# Interface mutations in a minibinder against a DUF5680 domain-containing protein

The target is a DUF5680 domain-containing protein: MLYEKGTSGCQNGRRWIPCFGRSGRPMPGMAGRKKNPAGRAPMISVMRKKIIFYMDTYLGGRLFTGEEAVWQKQEKAAVPIWSMNYSGRTLADSFDTGFLKEALGLVDEKKPFRGPALYRKGEYLYHCSSCGSLEWFQGQEEIYYGTVKIYECIFHGGAVA

The starting minibinder is: DDEDEDEDEEEDDAELRIWIRIYQIVLKVAIQRAEEFSDEEKKELMEYVEEFAKELRELAKRGGSNFSEILKKLEEMVEKLRKKLKK

Backbone model:
């Protein structure tokens, strides 16, 4: 689940992030930040006819559950082809959304669709344990600050047909 | 001003990492299911993937963090997809 800056308490939402950048968040031009939907070179404008797109639908904030899905556009309907369901929670105010995003943004061909087995930056430690494959997997991830667990999330998913 | 610049770079990096995650999810799914796409769908997919990669490279040039290793890994995944689609 991706948290937005300034999110408070409970948040219910459906986020259309078509794979290939079709969200309401155009890629920022250098004068236009990500926060500026009218950015000068938005991925959104070139991606209206996507064959594949991504969607994240979630409930809550500090305590949350949701689903990431990849859809394939067909002539009359989009059909899901892959998904991952997740449930998690933050356990301490020291939780840092940026650190989680950093861990999730590391590229690892061999792991399912969360972060690496281990990633450390300063006081923060990200740990992810999973089994299975892209088509059928489950796992969990945790974040520690020093020796204190401050975040945890369980997930599972696979192919959809 | 310096504080403002640092905050802007952190938000740009954080947004870029979101797009990197999305891009690698799409790439992994596409690679796994490559043989299930029609010839026309394969062409359309590669066109989009290449354009997305181009936009990520441009965004990374303006970020404050070193994304070169991440982008290299993503480009390797794109090449793997290209081979599976018989480009």
């Amino acid at each position: 689940m991706l948290y937005e800056k300034g999110t408070s308490g409970c948040q219910n939402g459906r986020r259309w992030i078509p794979c290939f950048g079709r969200s309401g968040r155009p890629m920022p031009g250098m004068a236009g930040r990500k926060k500026n939907p009218a950015g000068r070179a938005p991925m959104i404008s070139v991606m209206r006819k996507k064959i594949i797109f991504y969607m994240d639908t979630y409930l809550g904030g500090r305590l949350f559950t949701g689903e990431e899905a990849v859809w394939q556009k067909q002539e009359k309907a989009a059909v899901p082809i892959w998904s991952m369901n997740y449930s998690g929670r933050t356990l301490a105010d020291s939780f840092d959304t940026g650190f989680l995003k950093e861990a999730l943004g590391l590229v690892d061909e061999k792991k399912p669709f969360r972060g690496p087995a281990l990633y450390r930056k300063g006081e923060y430690l990200y740990h992810c344990s999973s089994c299975g494959s892209l088509e059928w997997f489950q796992g969990q991830e945790e974040i520690y600050y020093g020796t204190v667990k401050i975040y945890e999330c369980i997930f599972h998913g696979g192919a959809v047909a | 001003d310096d504080e403002d610049e640092d905050e802007d770079e952190e938000e740009d990096d954080a947004e870029l990492r979101i797009w990197i995650r999305i891009y690698q999810i799409v790439l992994k799914v596409a690679i796994q299911r490559a043989e299930e796409f029609s010839d026309e769908e394969k062409k359309e997919l590669m066109e989009y993937v290449e354009e997305f990669a181009k936009e990520l490279r441009e965004l990374a040039k303006r970020g404050g963090s070193n994304f070169s290793e991440i982008l290299k890994k993503l480009e390797e995944m794109v090449e793997k997809l290209r081979k599976k689609l018989k480009k």

All structures and binding effects described here come from computation rather than measurement.

## Step 1

Mutating binder Leu45 to Ile and Phe52 to Gln may make the binder more potent than the parent sequence, here the starting design. In helix 2, Ile45 keeps leucine's contact with target Ile51, while Gln52 gives up the ring's contact with target Met43 without finding a steady partner. These contacts do not explain the gain. Both mutations are carried forward.

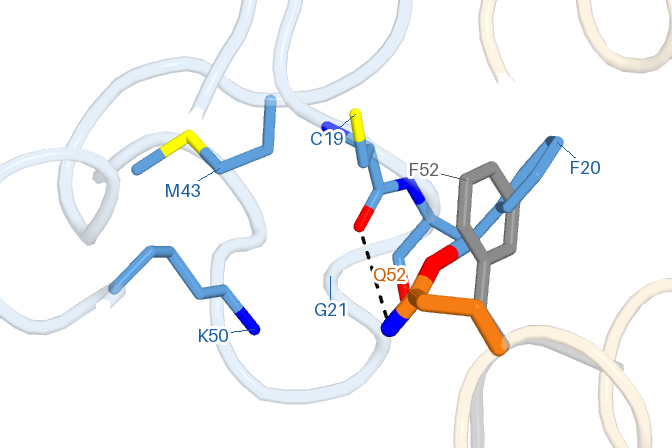
Phe52 to Gln, with the old side chain gray, the new one orange, and target residues including Phe20 and Met43 blue. Each close-up shows one of several predicted models, with close polar atoms joined by dashes; the discussion ignores those that don't recur across predictions.

## Step 2

The binder bearing Arg17 to Tyr and Ile18 to Glu is predicted to stick better than the parent sequence. In helix 1, Tyr17 retains contact with target Lys101 and Glu102 and reaches Gly105. Glu18 leaves target Tyr3 but stays against Lys101, whose charge plausibly suits an acidic neighbor.

As the pose shifts, binder Arg21 trades a hydrogen bond to the target's Phe113 backbone for one to Tyr54. Binder Arg33 bonds to the backbone of target Ile81 and Val160, while binder Lys80 loses its salt bridge to target Glu109. Both mutations are kept, their separate contributions unknown.

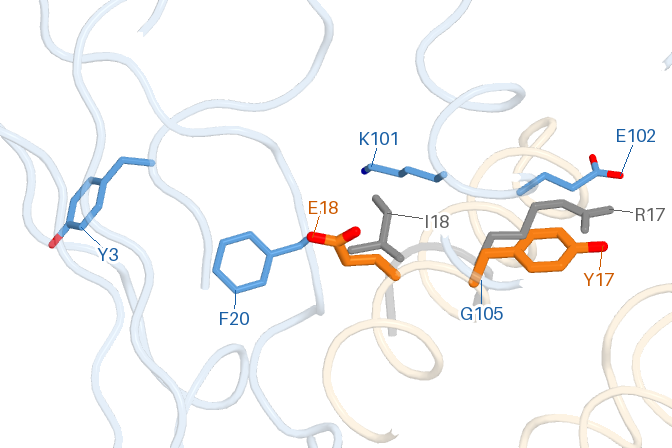
Arg17 to Tyr and Ile18 to Glu, with target Tyr3, Lys101, Glu102 and Gly105.

## Step 3

With Glu18 to Tyr and Arg21 to Val, the binder likely ranks far below the parent sequence. In a shifted pose, Tyr18 touches target Met1 as well as Lys101. Val21 still meets target Leu104 but cannot reproduce arginine's salt bridge to target Glu68 or hydrogen bond to Tyr54. That loss is the likelier cause, and neither mutation is kept.

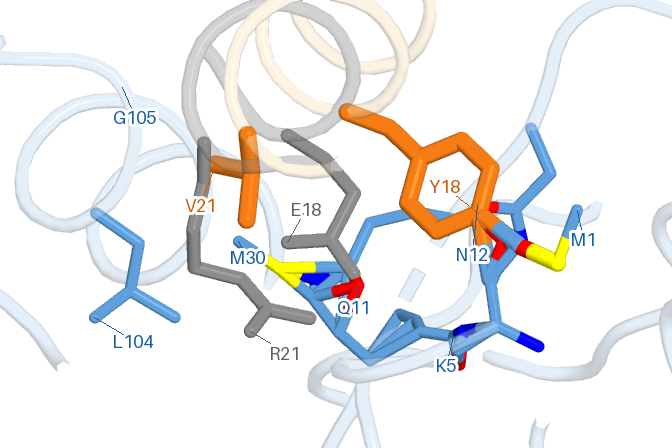
Glu18 to Tyr and Arg21 to Val, with target Met1, Leu104 and Gly105.

## Step 4

What Arg21 to Phe and Arg62 to Glu produce is much weaker predicted binding, so the parent sequence stands. The variant cannot be placed reliably on the target, leaving its contacts unknown. Binder Arg62, in helix 2, has no steady partner in the parent, so suspicion again falls on removing the polar interactions of Arg21.

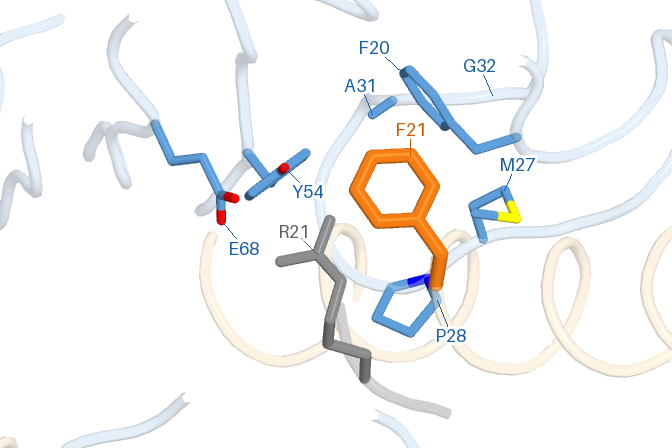
Arg21 to Phe, overlaid on the parent's pose, with target Tyr54 and Glu68.

## Step 5

The binder is changed by Glu15 to Met and Val26 to Ile, with essentially no net effect on computed binding. Met15 finds target Phe20, as do binder Trp19 and Leu59 in the shifted pose. Ile26 adds target Ile17 to valine's contact with Ile52. The extra hydrophobic contact brings no evident benefit, and the pair is not retained.

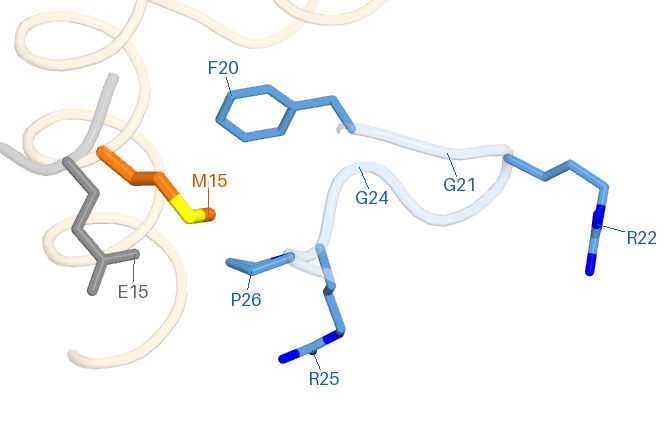
Glu15 to Met, with target loop residues including Phe20, Arg22 and Pro26.

## Step 6

Ile22 to Leu with Tyr23 to Asp probably gives a much looser complex than the parent sequence. Leu22 still rests against target Tyr54, and Asp23 hydrogen-bonds to target Tyr3 where the tyrosine has no lasting contact. However, the binder adopts a different pose, so the new bond does not simply add to the old interface. Both mutations are dropped.

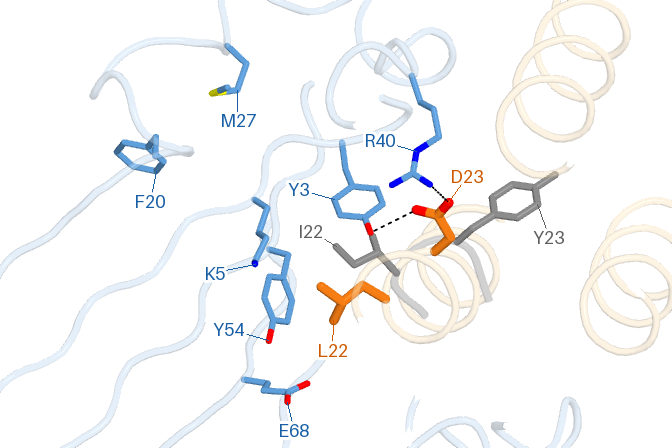
Ile22 to Leu and Tyr23 to Asp, with target Tyr3, Phe20 and Tyr54.

## Step 7

Trp19 to Gly and Gln52 to Met may leave the binder about as potent as the parent sequence, which is retained. Position 19 has no steady contact before or after. With a shift in pose, Met52 meets target Phe20 and binder Ile22 meets target Ile17, but binder Arg33 loses its hydrogen bonds to the target backbone. Gains and losses may cancel.

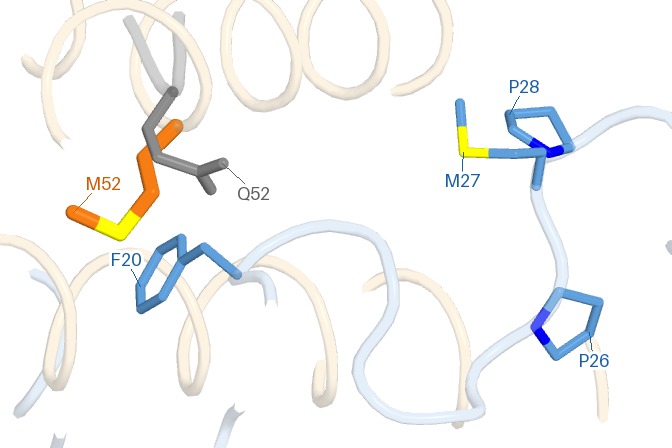
Gln52 to Met, with target Phe20, Pro26, Met27 and Pro28.

## Step 8

The binder bearing Tyr17 to Glu, Trp19 to Tyr, Ile25 to Val and Val29 to Ala is expected to stick far worse than the parent sequence and is discarded. No dependable pose emerges. In the parent, Ile25 lies against target Trp82, and Val29 against target Val70, Ile81 and Trp82. Shortening both may underfill this hydrophobic patch, and Glu17 may repel target Glu102, but no cause is isolated.

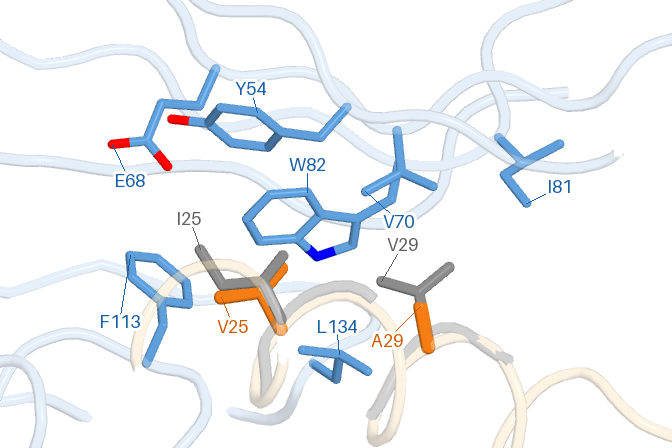
Ile25 to Val and Val29 to Ala, overlaid on the parent's pose, with target Val70, Ile81 and Trp82.

## Step 9

With Ile45 to Phe, Gln52 to Leu, Leu59 to Gln and Lys80 to Ile, the binder likely ranks below the parent sequence. Of these positions only 45 contacts the target, adding Ile52 to Ile51. Its larger ring may drive the accompanying shift, which separates binder Arg21 from target Tyr54 and binder Val26 from target Ile52, and breaks binder Arg33's bond to the target's Ile81 backbone. None is kept.

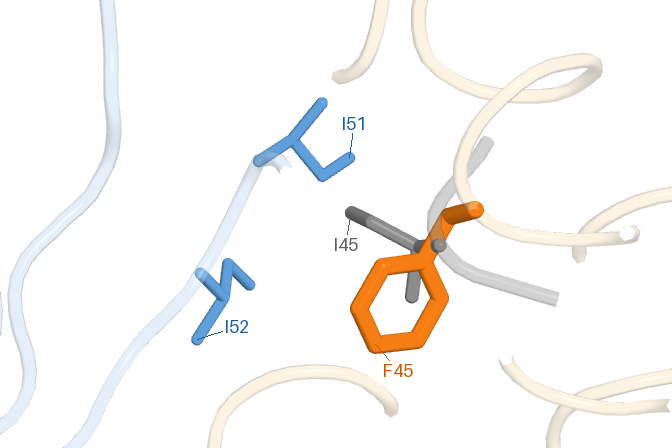
Ile45 to Phe, with target Ile51 and Ile52.

## Step 10

Ala14 to Leu and Leu59 to Glu produce far weaker modelled binding and are set aside. Binder Ala14 only grazes target Gly98 and Lys101, and in the variant's different pose neither new residue has a steady partner. Leucine may be too bulky at 14, or a charge at 59 may disturb the binder's own helices.

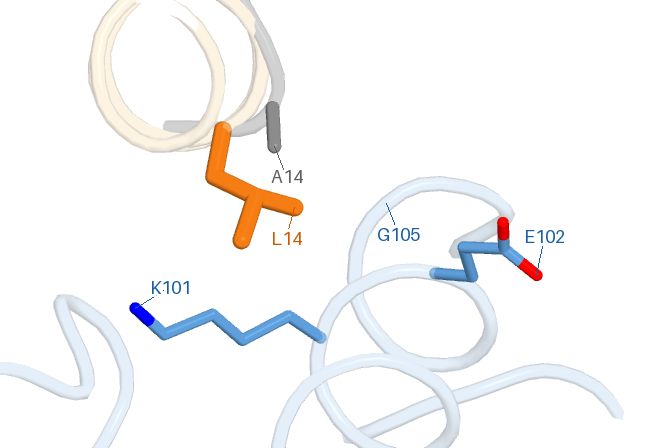
Ala14 to Leu, with the parent overlaid on the new pose beside target Lys101, Glu102 and Gly105.

## Step 11

The binder is changed by Glu10 to Arg, Leu16 to Val, Gln32 to Met and Lys87 to Gln. What follows is a predicted enhancement of binding, and all four enter the parent sequence.

Reversing the charge at previously unengaged position 10 creates a salt bridge to target Asp96. Met32 forfeits glutamine's hydrogen bond to target Glu135 but stays against Leu134 and Glu135 and extends to Trp82 and Ala159, a largely nonpolar site that plausibly suits methionine. Positions 16 and 87 remain without steady contacts. In the shifted pose, binder Lys28 meets target Glu109 and binder Arg33 loses its bonds to the target backbone. Arg10 and Met32 are the likely contributors, though neither is tested alone.

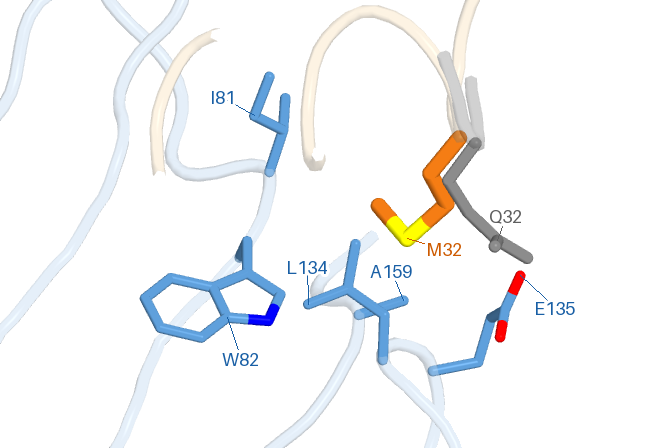
Gln32 to Met, with target Trp82, Leu134, Glu135 and Ala159.

## Step 12

Arg21 to Tyr with Val29 to Phe is probably far looser than the parent sequence and is not adopted. Tyr21 hydrogen-bonds to target Glu68 and touches Leu104 and Arg114, but lacks the salt bridge and the Tyr54 bond. Phe29 exchanges target Val70 for Leu134. As the pose shifts, binder Ile25, Met32 and Tyr48 lose target Trp82, Ala159 and Ile52, respectively. Both lost charge and crowding may contribute.

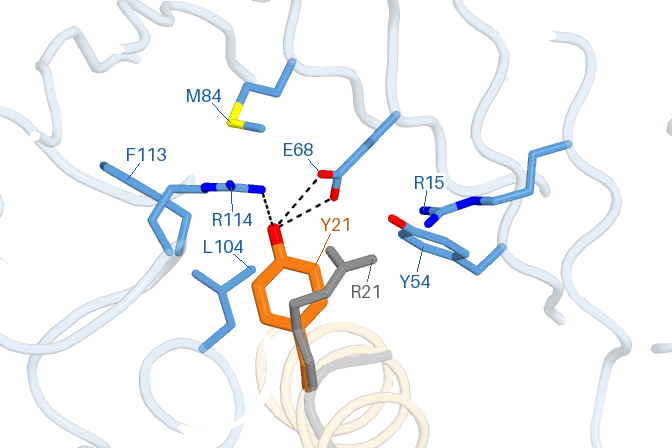
Arg21 to Tyr, with target Tyr54, Glu68, Leu104 and Arg114.

## Step 13

Lys28 to Pro, Ala30 to Met, Glu44 to Pro and Glu55 to Lys may render the binder far less potent than the parent sequence. Pro28 touches target Pro112 but loses lysine's hydrogen bonds to the backbone of target Asp108 and Lys111. Met30 meets target Ile52 more fully, Pro44 only brushes target Ile51, and position 55 loses a faint contact with target Arg22.

Prolines probably distort helices 1 and 2. Despite new bonds from binder Arg21 and Gln24 to the target backbone, the shifted pose costs the binder its Arg10 salt bridge and much of Tyr17's contact. The set is discarded.

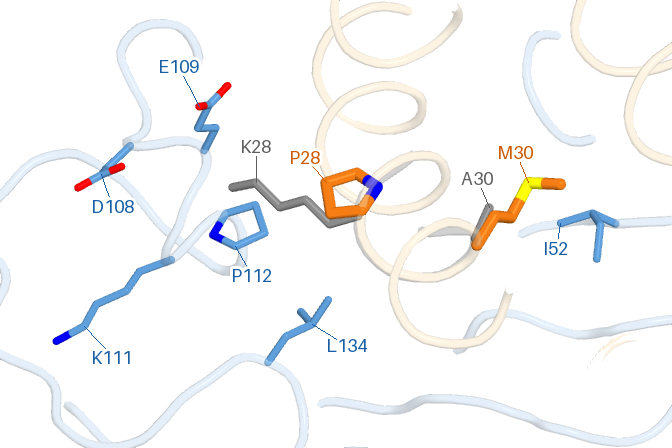
Lys28 to Pro and Ala30 to Met, with target Ile52, Asp108, Lys111 and Pro112.

## Step 14

The binder bearing Ile22 to Lys, Arg33 to Asp, Phe37 to Val and Arg62 to Glu is predicted to hold far less well than the parent sequence, which stands. Lys22 still touches target Tyr54, and Asp33 retains target Gln72 and Ile81, but the pose is different. Loop residue Val37 loses target Gln72, and Glu62 a glancing contact with target Pro26. Charge at the formerly hydrophobic position 22 is one possible cause among several.

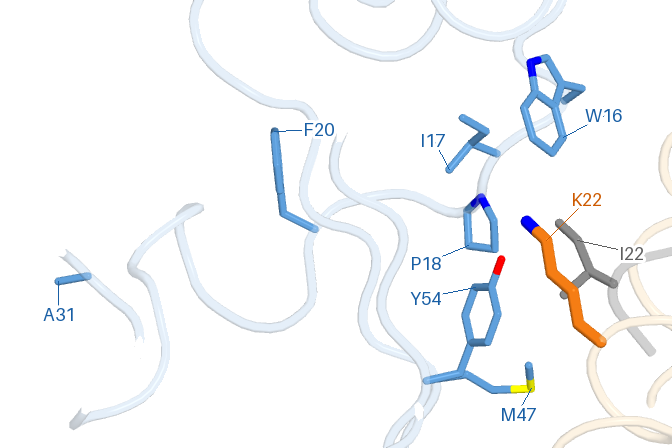
Ile22 to Lys, with target Ile17, Phe20 and Tyr54.

## Step 15

With Gln24 to Val and Ile25 to Leu, the binder likely ranks alongside the parent sequence. Val24 preserves contact with target Val107, while Leu25 keeps target Trp82 and adds Tyr54 and Val70. Both sites appear to tolerate these aliphatic side chains, but neither mutation is carried forward.

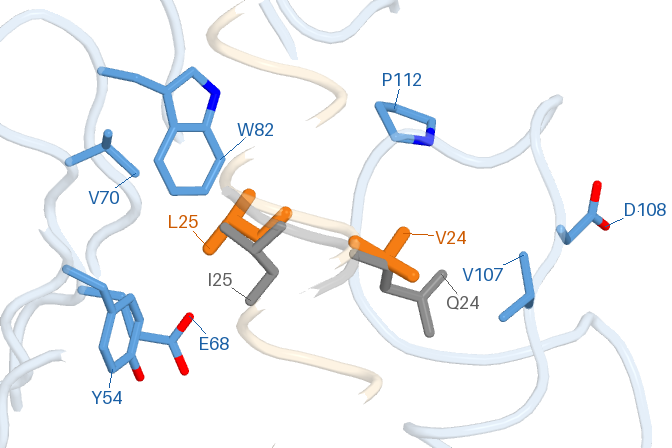
Gln24 to Val and Ile25 to Leu, with target Tyr54, Val70, Trp82 and Val107.

## Step 16

What Ile22 to Val and Ile45 to Leu produce is essentially unaltered predicted binding. Val22 remains against target Tyr54, although binder Arg21 loses its hydrogen bond there, and Leu45 reaches target Ile52 as well as Ile51. These conservative exchanges seem tolerated, and the parent sequence is unchanged.

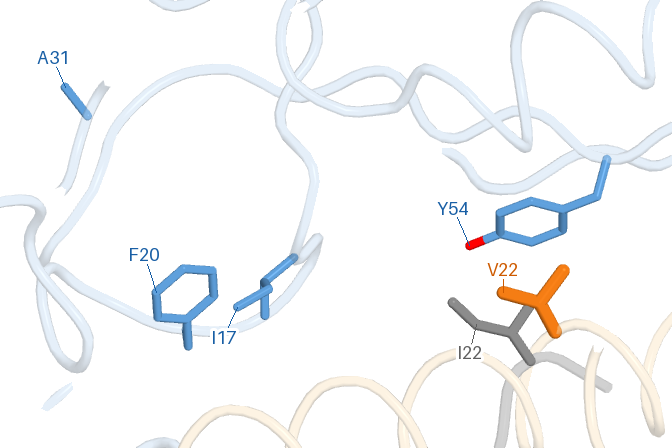
Ile22 to Val, with target Ile17, Phe20 and Tyr54.

## The resulting design

The best design comes from step 11, includes the mutations of steps 1 and 2, and is predicted to bind far better than the start, with a confidently modelled interface.

Its sequence is: DDEDEDEDEREDDAEVYEWIRIYQIVLKVAIMRAEEFSDEEKKEIMEYVEEQAKELRELAKRGGSNFSEILKKLEEMVEKLRKKLKQ

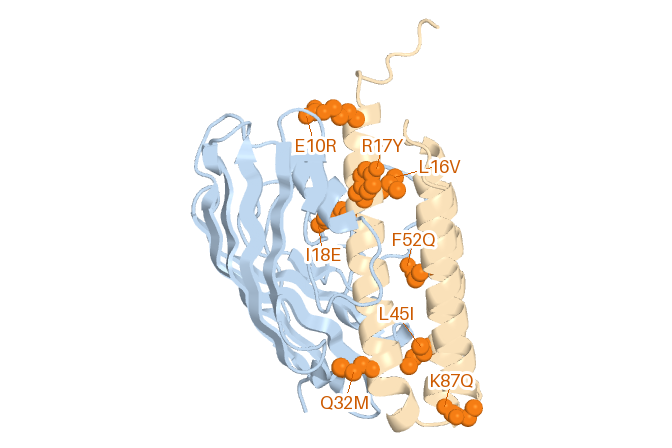
The whole final complex, with the target pale blue, the binder pale orange, and side chains that differ from the start as orange spheres.

The predictions favor an interface carried by helix 1. At its center, binder Arg21 pairs with target Glu68 and bonds to Tyr54, despite the nearby positive charge of target Arg114. Every variant replacing it fares far worse, although each carries a second mutation. Aliphatic side chains of moderate size suit binder positions 22, 25 and 29, facing target Tyr54, Val70, Ile81 and Trp82, and position 45 in helix 2, facing target Ile51.

Around this core, the predictions favor Arg10 opposite target Asp96, Tyr17 and Glu18 beside target Lys101, Lys28 bonding to the target's loop backbone, and Met32 against target Trp82 and Leu134. In the final model, binder Glu18 also pairs with target Arg15. Judging from combined mutations, they disfavor helical prolines, bulk at 14, charge at 22, and markedly smaller or larger residues at 29. Added contacts offer little predicted benefit when they displace the established ones.